Interviewer: What is the target?

Designer: It is a DUF2513 domain-containing protein from Veillonella, and the sequence may cover just one domain. The site combines strands with neighbouring helices and loops.

Interviewer: Here is the target sequence: MKRDLDLIRDILLIIEEKSAPSVPLSISAFKDLDTTPETFFFHLQLLDDAGYIDAQIIEGCMGHFACQIFRLTNDGCDYLDSVRDSKIYSSIKQKLGSLFYSVPLDVIKQVGTSIILSKLNF

And the starting design, a 67-residue minibinder with three helices: MSEEERRIVKEMQGLTPEEAIKKSKEGIAELEKVEASGEEGREKKDRMLRQYKYILKAVQDYLEWAQ

Folding the sequences together gives this model.
């Protein structure tokens, strides 16, 4: 399954909006996303592996079926800050072109950071 | 997360969603029979109950979504 970078951004935005210290998020927090359980858990595992979220994911014999999402990590916040603004996100896509779908997340973050920095040199 | 909460998650690994529901309901029922003594015992019981109830709700939400 290929990474859906739009979905990754949307998941991170929801975690930032809804996370609270006392109550971890479950799949119910993401009910409004247009995705499948299989696709959602694939991306959640990628984010946990990347160190962008602090989560516990429950895997059964037929795949993942539950999660506890505690928070964004600092690395997750930094990534989200580089891609959250829709104009910057569109500019990243334009700058990378077809490469947008094939580069590491770190590269996407670096391009977003570069665009943000260029706006500071008015 | 505490050691007890992690152990409860490990109990669910490899189960079907239906089996995870059953195991969570059994865990809740057994814990509700336990009379915990002291602040530490009550806090441990409460954490374990919350974890089973959380997993039960999460699995029910999954089954509803997978529908």
């Amino acid at each position: 399954m290929k990474r859906d970078l739009d979905l990754i951004r949307d998941i991170l935005l929801i975690i930032e909006e809804k996370s609270a210290p006392s109550v971890p998020l479950s799949i119910s927090a993401f009910k409004d996303l247009d995705t499948t359980p299989e696709t959602f858990f694939f991306h959640l595992q990628l984010l946990d592996d990347a160190g962008y979220i602090d989560a516990q994911i429950i895997e059964g014999c037929m795949g993942h079926f539950a999660c506890q999402i505690f928070r964004l990590t600092n690395d997750g916040c930094d990534y989200l800050d580089s891609v959250r603004d829709s104009k910057i996100y569109s500019s990243i896509k334009q700058k990378l072109g077809s490469l947008f779908y094939s580069v590491p997340l770190d590269v996407i973050k670096q391009v977003g950071t570069s665009i943000i920095l260029s706006k500071l040199n008015f | 997360m505490s050691e007890e909460e992690r152990r409860i998650v490990k109990e669910m690994q490899g189960l079907t969603p239906e089996e995870a529901i059953k195991k969570s309901k059994e865990g809740i029922a057994e814990l509700e029979k336990v009379e915990a003594s002291g602040e530490e015992g009550r806090e441990k019981k409460d954490r374990m109950l919350r974890q089973y109830k959380y997993i039960l709700k999460a699995v029910q939400d999954y089954l509803e979504w997978a529908q």

What evidence are we discussing?

Designer: Structures and binding changes alike are computed predictions, not measurements. Each trial mutates the binder and is compared with the running best.

Interviewer: If the D46E and Y54H variant were made, would it lose grip on the target?

Designer: No, its predicted grip stays about the same, so we keep the starting design. Both mutations are in helix 3, where position 46 makes no lasting contact. Y54 hydrogen-bonds to the backbone of target L25 and C67; histidine bonds instead to Q68 and the P24 backbone, perhaps an even trade.

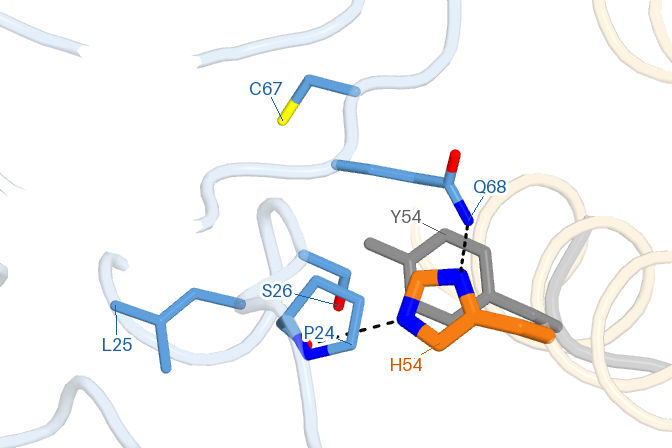
Y54H near target P24, L25, C67 and Q68, with the old side chain gray, the new one orange and target residues blue. Here and below, any dashes link polar atoms that lie close in one sampled model; the text counts only contacts that most of the models share.

Interviewer: Do R6P and Y62F weaken the interaction?

Designer: Yes, the predicted interaction weakens, and the binder cannot be placed reliably. In helix 3, Y62 rests against target P37, F41 and F65, and phenylalanine removes only its hydroxyl. R6 just grazes target Q56, but proline there could disrupt helix 1.

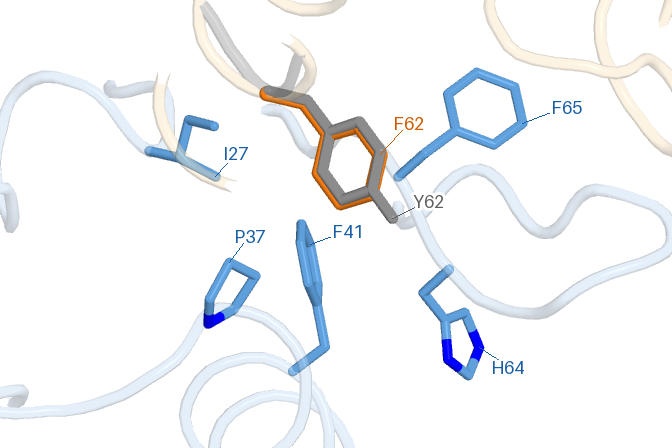
Y62F near target P37, F41 and F65.

Interviewer: Weaker or stronger: the binder with M1Q and R6P?

Designer: Weaker, in the prediction, again without a dependable placement. Glutamine makes the terminal residue, which lay against target Q56, more polar. Both variants with R6P lose, which casts suspicion on the proline without isolating it.

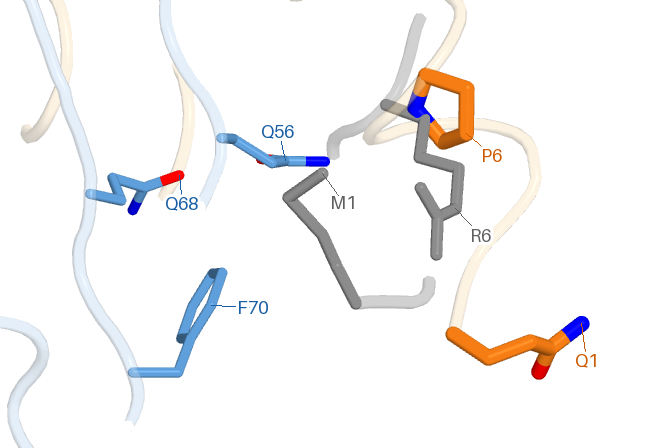
M1Q and R6P near target Q56, Q68 and F70.

Interviewer: Are P17A and D61P bad news for binding?

Designer: Yes, predicted binding suffers, and the arrangement becomes uncertain. P17 in helix 2 touches target F65, and D61 touches target I27. Proline lacks a backbone amide hydrogen, so it may distort helix 3 at position 61.

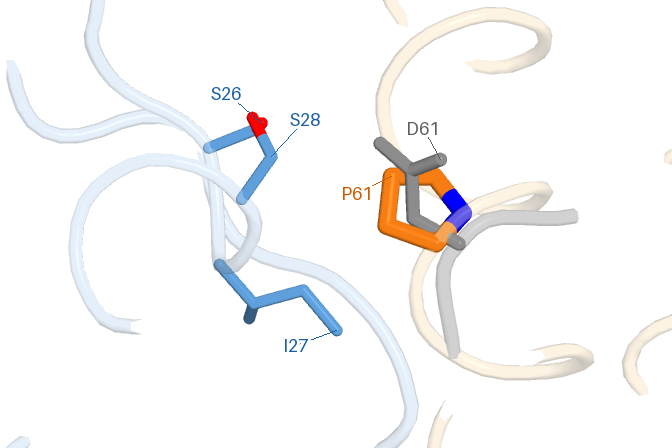
D61P near target S26, I27 and S28.

Interviewer: Would M12K and D61F loosen the grip?

Designer: Yes, the modelled grip loosens, with no trustworthy pose to inspect. Lysine puts a charge in helix 1, where M12 brushes target I58 and F65. Phenylalanine replaces a small acid beside target I27 with a bulky ring. Either could be a poor match.

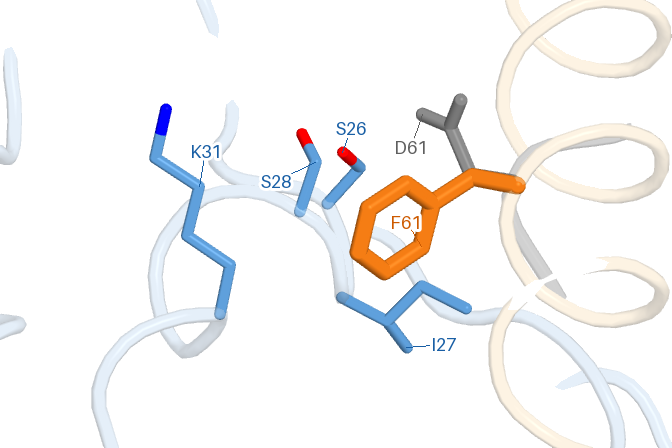
D61F near target S26, I27, S28 and K31.

Interviewer: Do A20V and Y54H weaken the interaction?

Designer: No, the predicted interaction tightens greatly, making this the running best. In helix 2, valine offers target F65 more nonpolar surface than alanine did. H54 keeps contact with target P24 but loses tyrosine's backbone bonds. Elsewhere, binder Q13 gains a hydrogen bond to the target I57 backbone, and binder D61 to target S26. Y54H was neutral alongside D46E, which points toward valine, though the pair may cooperate.

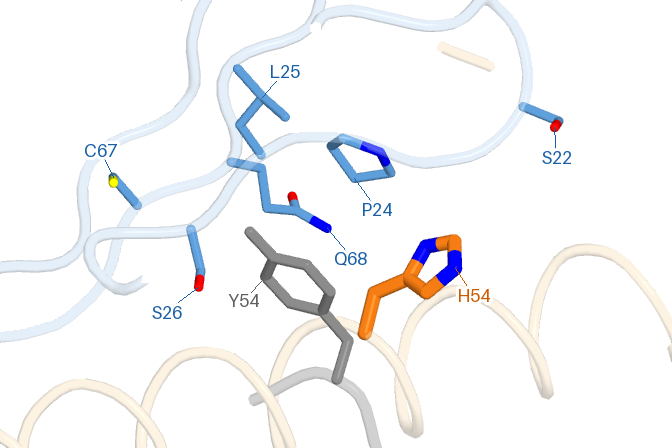
Y54H near target P24, L25, C67 and Q68.

Interviewer: Weaker or stronger with Q13Y and A58D?

Designer: Much weaker, as modelled. In the binder's first connecting loop, Q13 hydrogen-bonds to the backbone of target I57 and E59; tyrosine bonds to Q56 instead. In helix 3, aspartate turns alanine's light contact into bonds with the backbone of target I27 and C67, while binder D61 loses its bonds to target S26 and S28. The new bonds may not repay those losses or the cost of burying a charge.

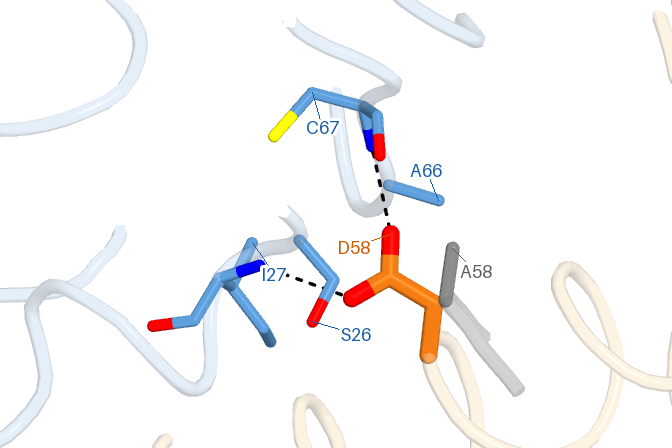
A58D near target S26, I27, A66 and C67.

Interviewer: Are V34A and L49I bad news?

Designer: No, predicted binding rises, and both are carried forward. Neither loop position 34 nor position 49 in helix 3 holds a contact with the target, before or after, and binder I55 comes away from target I58. The contacts don't explain the gain.

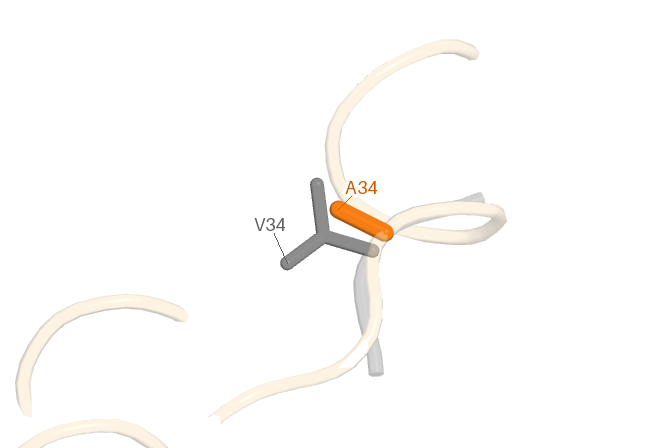
V34A, with no target residue close enough to be drawn.

Interviewer: Would a variant with V9A and P17A lose grip?

Designer: Yes, its expected grip loosens sharply. In helix 1, V9 skims target Q56, I58 and Q68, and alanine settles against Q56. A17 still meets target F65. Since contacts persist, the cause may be reduced nonpolar bulk or the loss of proline's rigidity.

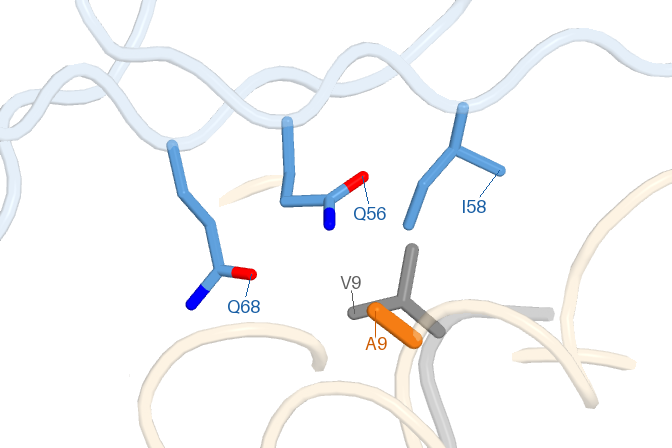
V9A near target Q56, I58 and Q68.

Interviewer: Do Q51E and Y62M weaken the interaction?

Designer: Yes, the computed interaction is far weaker. In helix 3, glutamate keeps Q51's hydrogen bond to target Q68 but adds a charge. Methionine retains tyrosine's partners, target P37, F41 and F65, and also reaches I27. A flexible chain may suit that aromatic patch less well than a ring, but the charge could matter too.

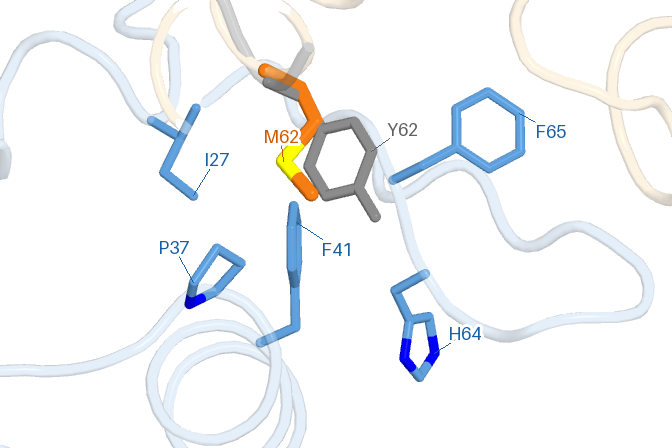
Y62M near target I27, P37, F41 and F65.

Interviewer: Weaker or stronger with K57L and Y62H?

Designer: Far weaker, by prediction. Leucine gives up the faint contacts K57 makes from helix 3 to target S26 and S28. Histidine keeps target F65 but loses P37 and F41, suggesting that this smaller, more polar ring covers the patch poorly.

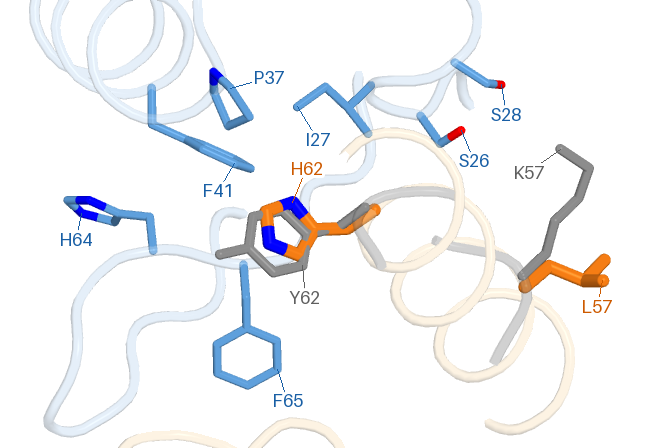
Y62H and K57L near target S26, S28, P37, F41 and F65.

Interviewer: Do L15H and W65I hurt binding?

Designer: No, predicted binding improves, and this becomes the running best. Loop residue 15 only brushes target E59, G60 and F65 either way. Near the end of helix 3, tryptophan spreads over target I27, F30, K31, T35 and P37, whereas isoleucine keeps just I27. The contacts don't account for the gain, though a compact side chain might fit more easily.

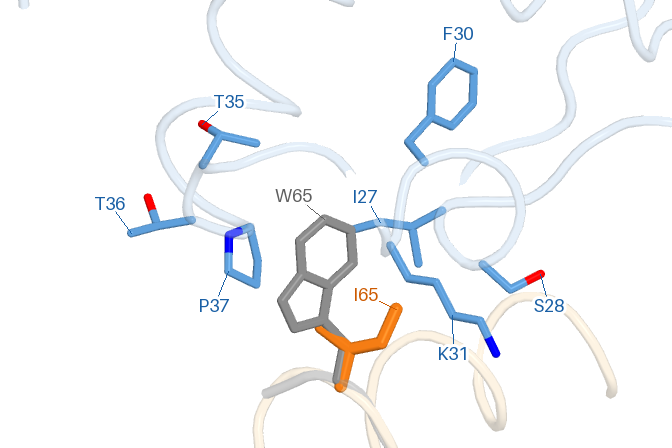
W65I near target I27, F30, K31, T35 and P37.

Interviewer: Would G14K and K57H cost the binder its grip?

Designer: Yes, the modelled grip is much looser. Loop residue 14 keeps its backbone-to-backbone hydrogen bond with target E59, and histidine loses K57's slight touch on target S28. Lysine might seem suited to a nearby glutamate, but the loop may need a backbone shape that glycine adopts more easily.

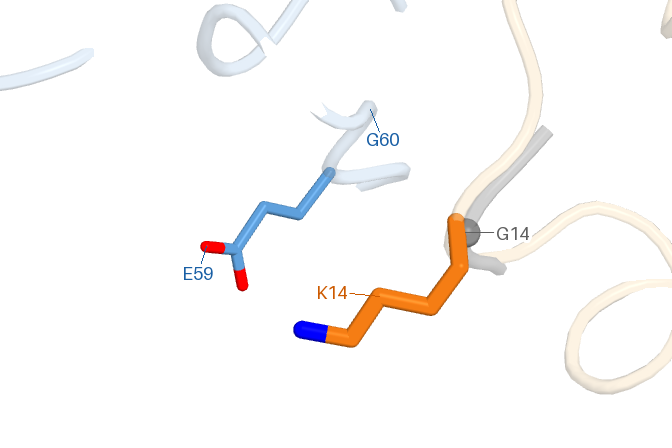
G14K near target E59 and G60.

Interviewer: Do G14Y and Q51T weaken the interaction?

Designer: Yes, substantially, in the prediction. The backbone bond to target E59 survives again, but binder Q13 stops resting on target I58, which fits the idea of a disturbed loop. The shorter threonine also loses Q51's hydrogen bond to target Q68.

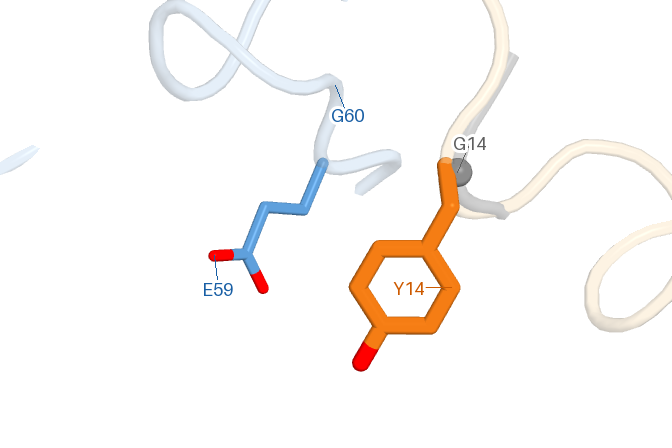
G14Y near target E59 and G60.

Interviewer: Weaker or stronger with V20M and D61Y?

Designer: Predicted to be far weaker, with no reliable placement. Methionine lengthens the side chain facing target F65. Tyrosine replaces the carboxylate that hydrogen-bonds to target S26 and S28. Either larger residue could crowd the interface.

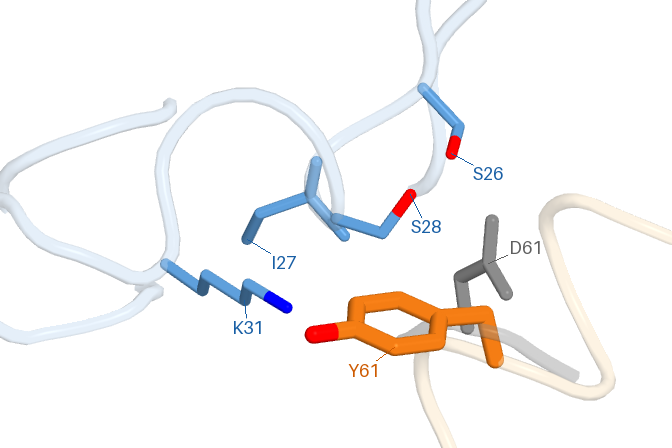
D61Y near target S26, I27 and S28.

Interviewer: Are K57T and V59I bad news?

Designer: Yes, expected binding falls. Threonine loses lysine's glancing contact with target S28. Also in helix 3, isoleucine keeps valine's contact with target F65. Both are branched near the backbone, and threonine is a poorer helix former than lysine, but the contacts give no clear cause.

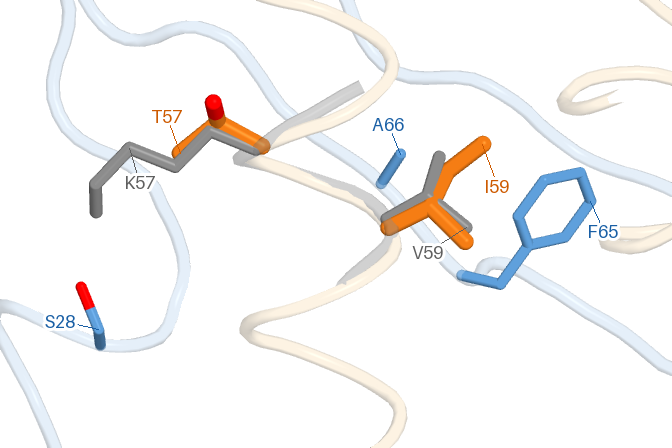
V59I and K57T near target S28, F65 and A66.

Interviewer: Would H54N and Y62A loosen the grip?

Designer: Yes, the predicted grip loosens greatly. Asparagine still lies against target P24, as histidine did. Alanine loses target P37 and F41 and only grazes F65, so the uncovered hydrophobic patch is the likelier cause.

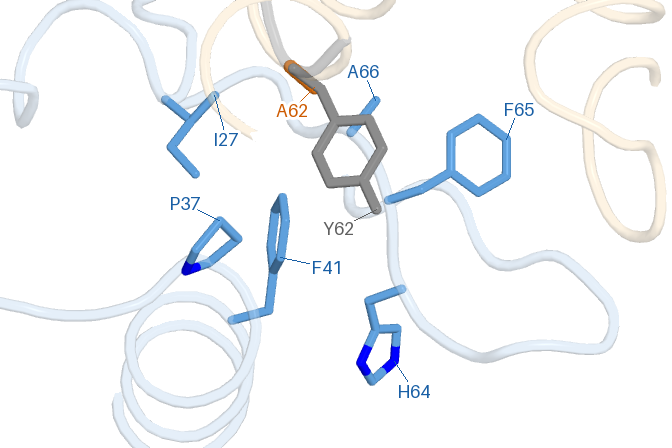
Y62A near target P37, F41 and F65.

Interviewer: Do Q13A and D61T weaken the interaction?

Designer: Yes, the computed interaction weakens sharply, and the binder's position becomes uncertain. Alanine removes the amide that can bond to the backbone of target I57 and E59. Threonine removes the carboxylate held by target S26 and S28. Two polar anchors change together, so their shares are unknown.

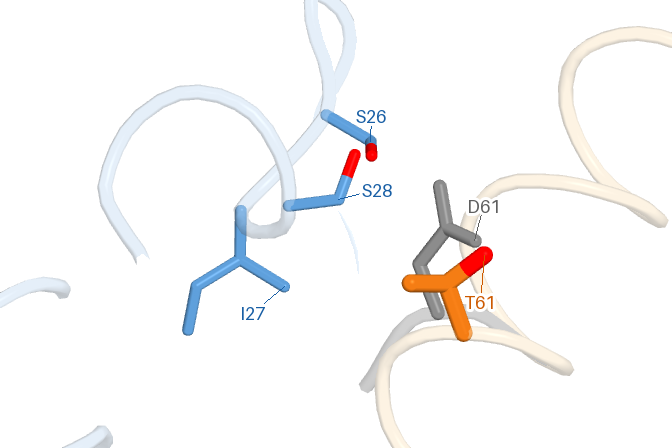
D61T near target S26, I27 and S28, with the variant laid onto the earlier design's pose.

Interviewer: Weaker or stronger with R6Q and P17F?

Designer: Much weaker, as predicted. Position 6 has no persistent target contact with either residue, and phenylalanine still touches target F65. As with P17A, losing proline may alter how helix 2 begins, although R6Q could affect the binder's own fold.

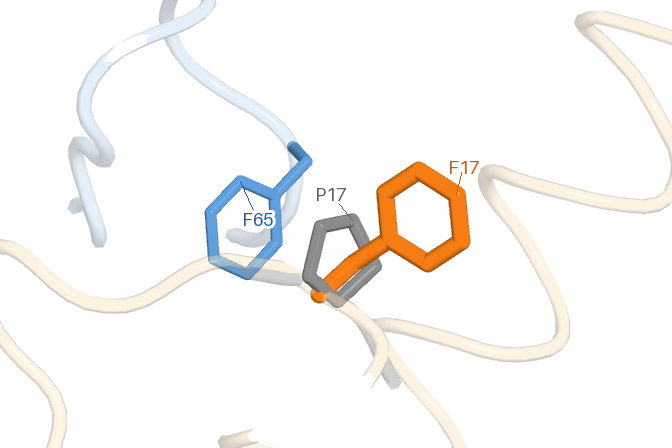
P17F near target F65.

Interviewer: Which design is best overall?

Designer: The one carrying L15H, A20V, V34A, L49I, Y54H and W65I. It is predicted to bind far better than the start, with a confidently modelled interface.

Its sequence is: MSEEERRIVKEMQGHTPEEVIKKSKEGIAELEKAEASGEEGREKKDRMIRQYKHILKAVQDYLEIAQ

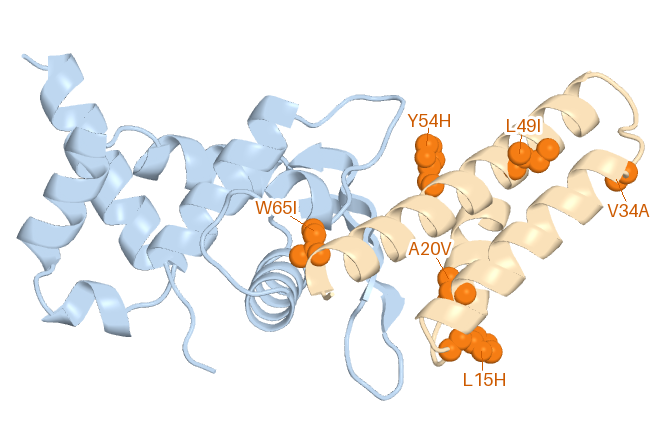
The final complex, with the target pale blue, the binder pale orange and side chains that differ from the start as orange spheres.

Interviewer: What does this target want from a binder?

Designer: The predictions favor a hydrophobic core around target F65, made by binder P17, V20, V59 and Y62, with that large ring also covering target P37 and F41. Nonpolar binder M1, V9 and M12 lie along the target's strands, while H54 meets target P24 and a compact I65 suffices at target I27.

Around this, they favor specific polar partners: binder Q13 and the G14 backbone along the target strand at I57 and E59, a neutral Q51 amide at target Q68, and a small acid, D61, at target S26 and S28.

Mutations came in pairs, so individual preferences remain inferences. Still, the predictions argue against proline within helices, replacing binder G14 or P17, charge at binder position 58, bulky rings at 61, and smaller side chains at 62. Extra contacts alone do not bring better predicted binding.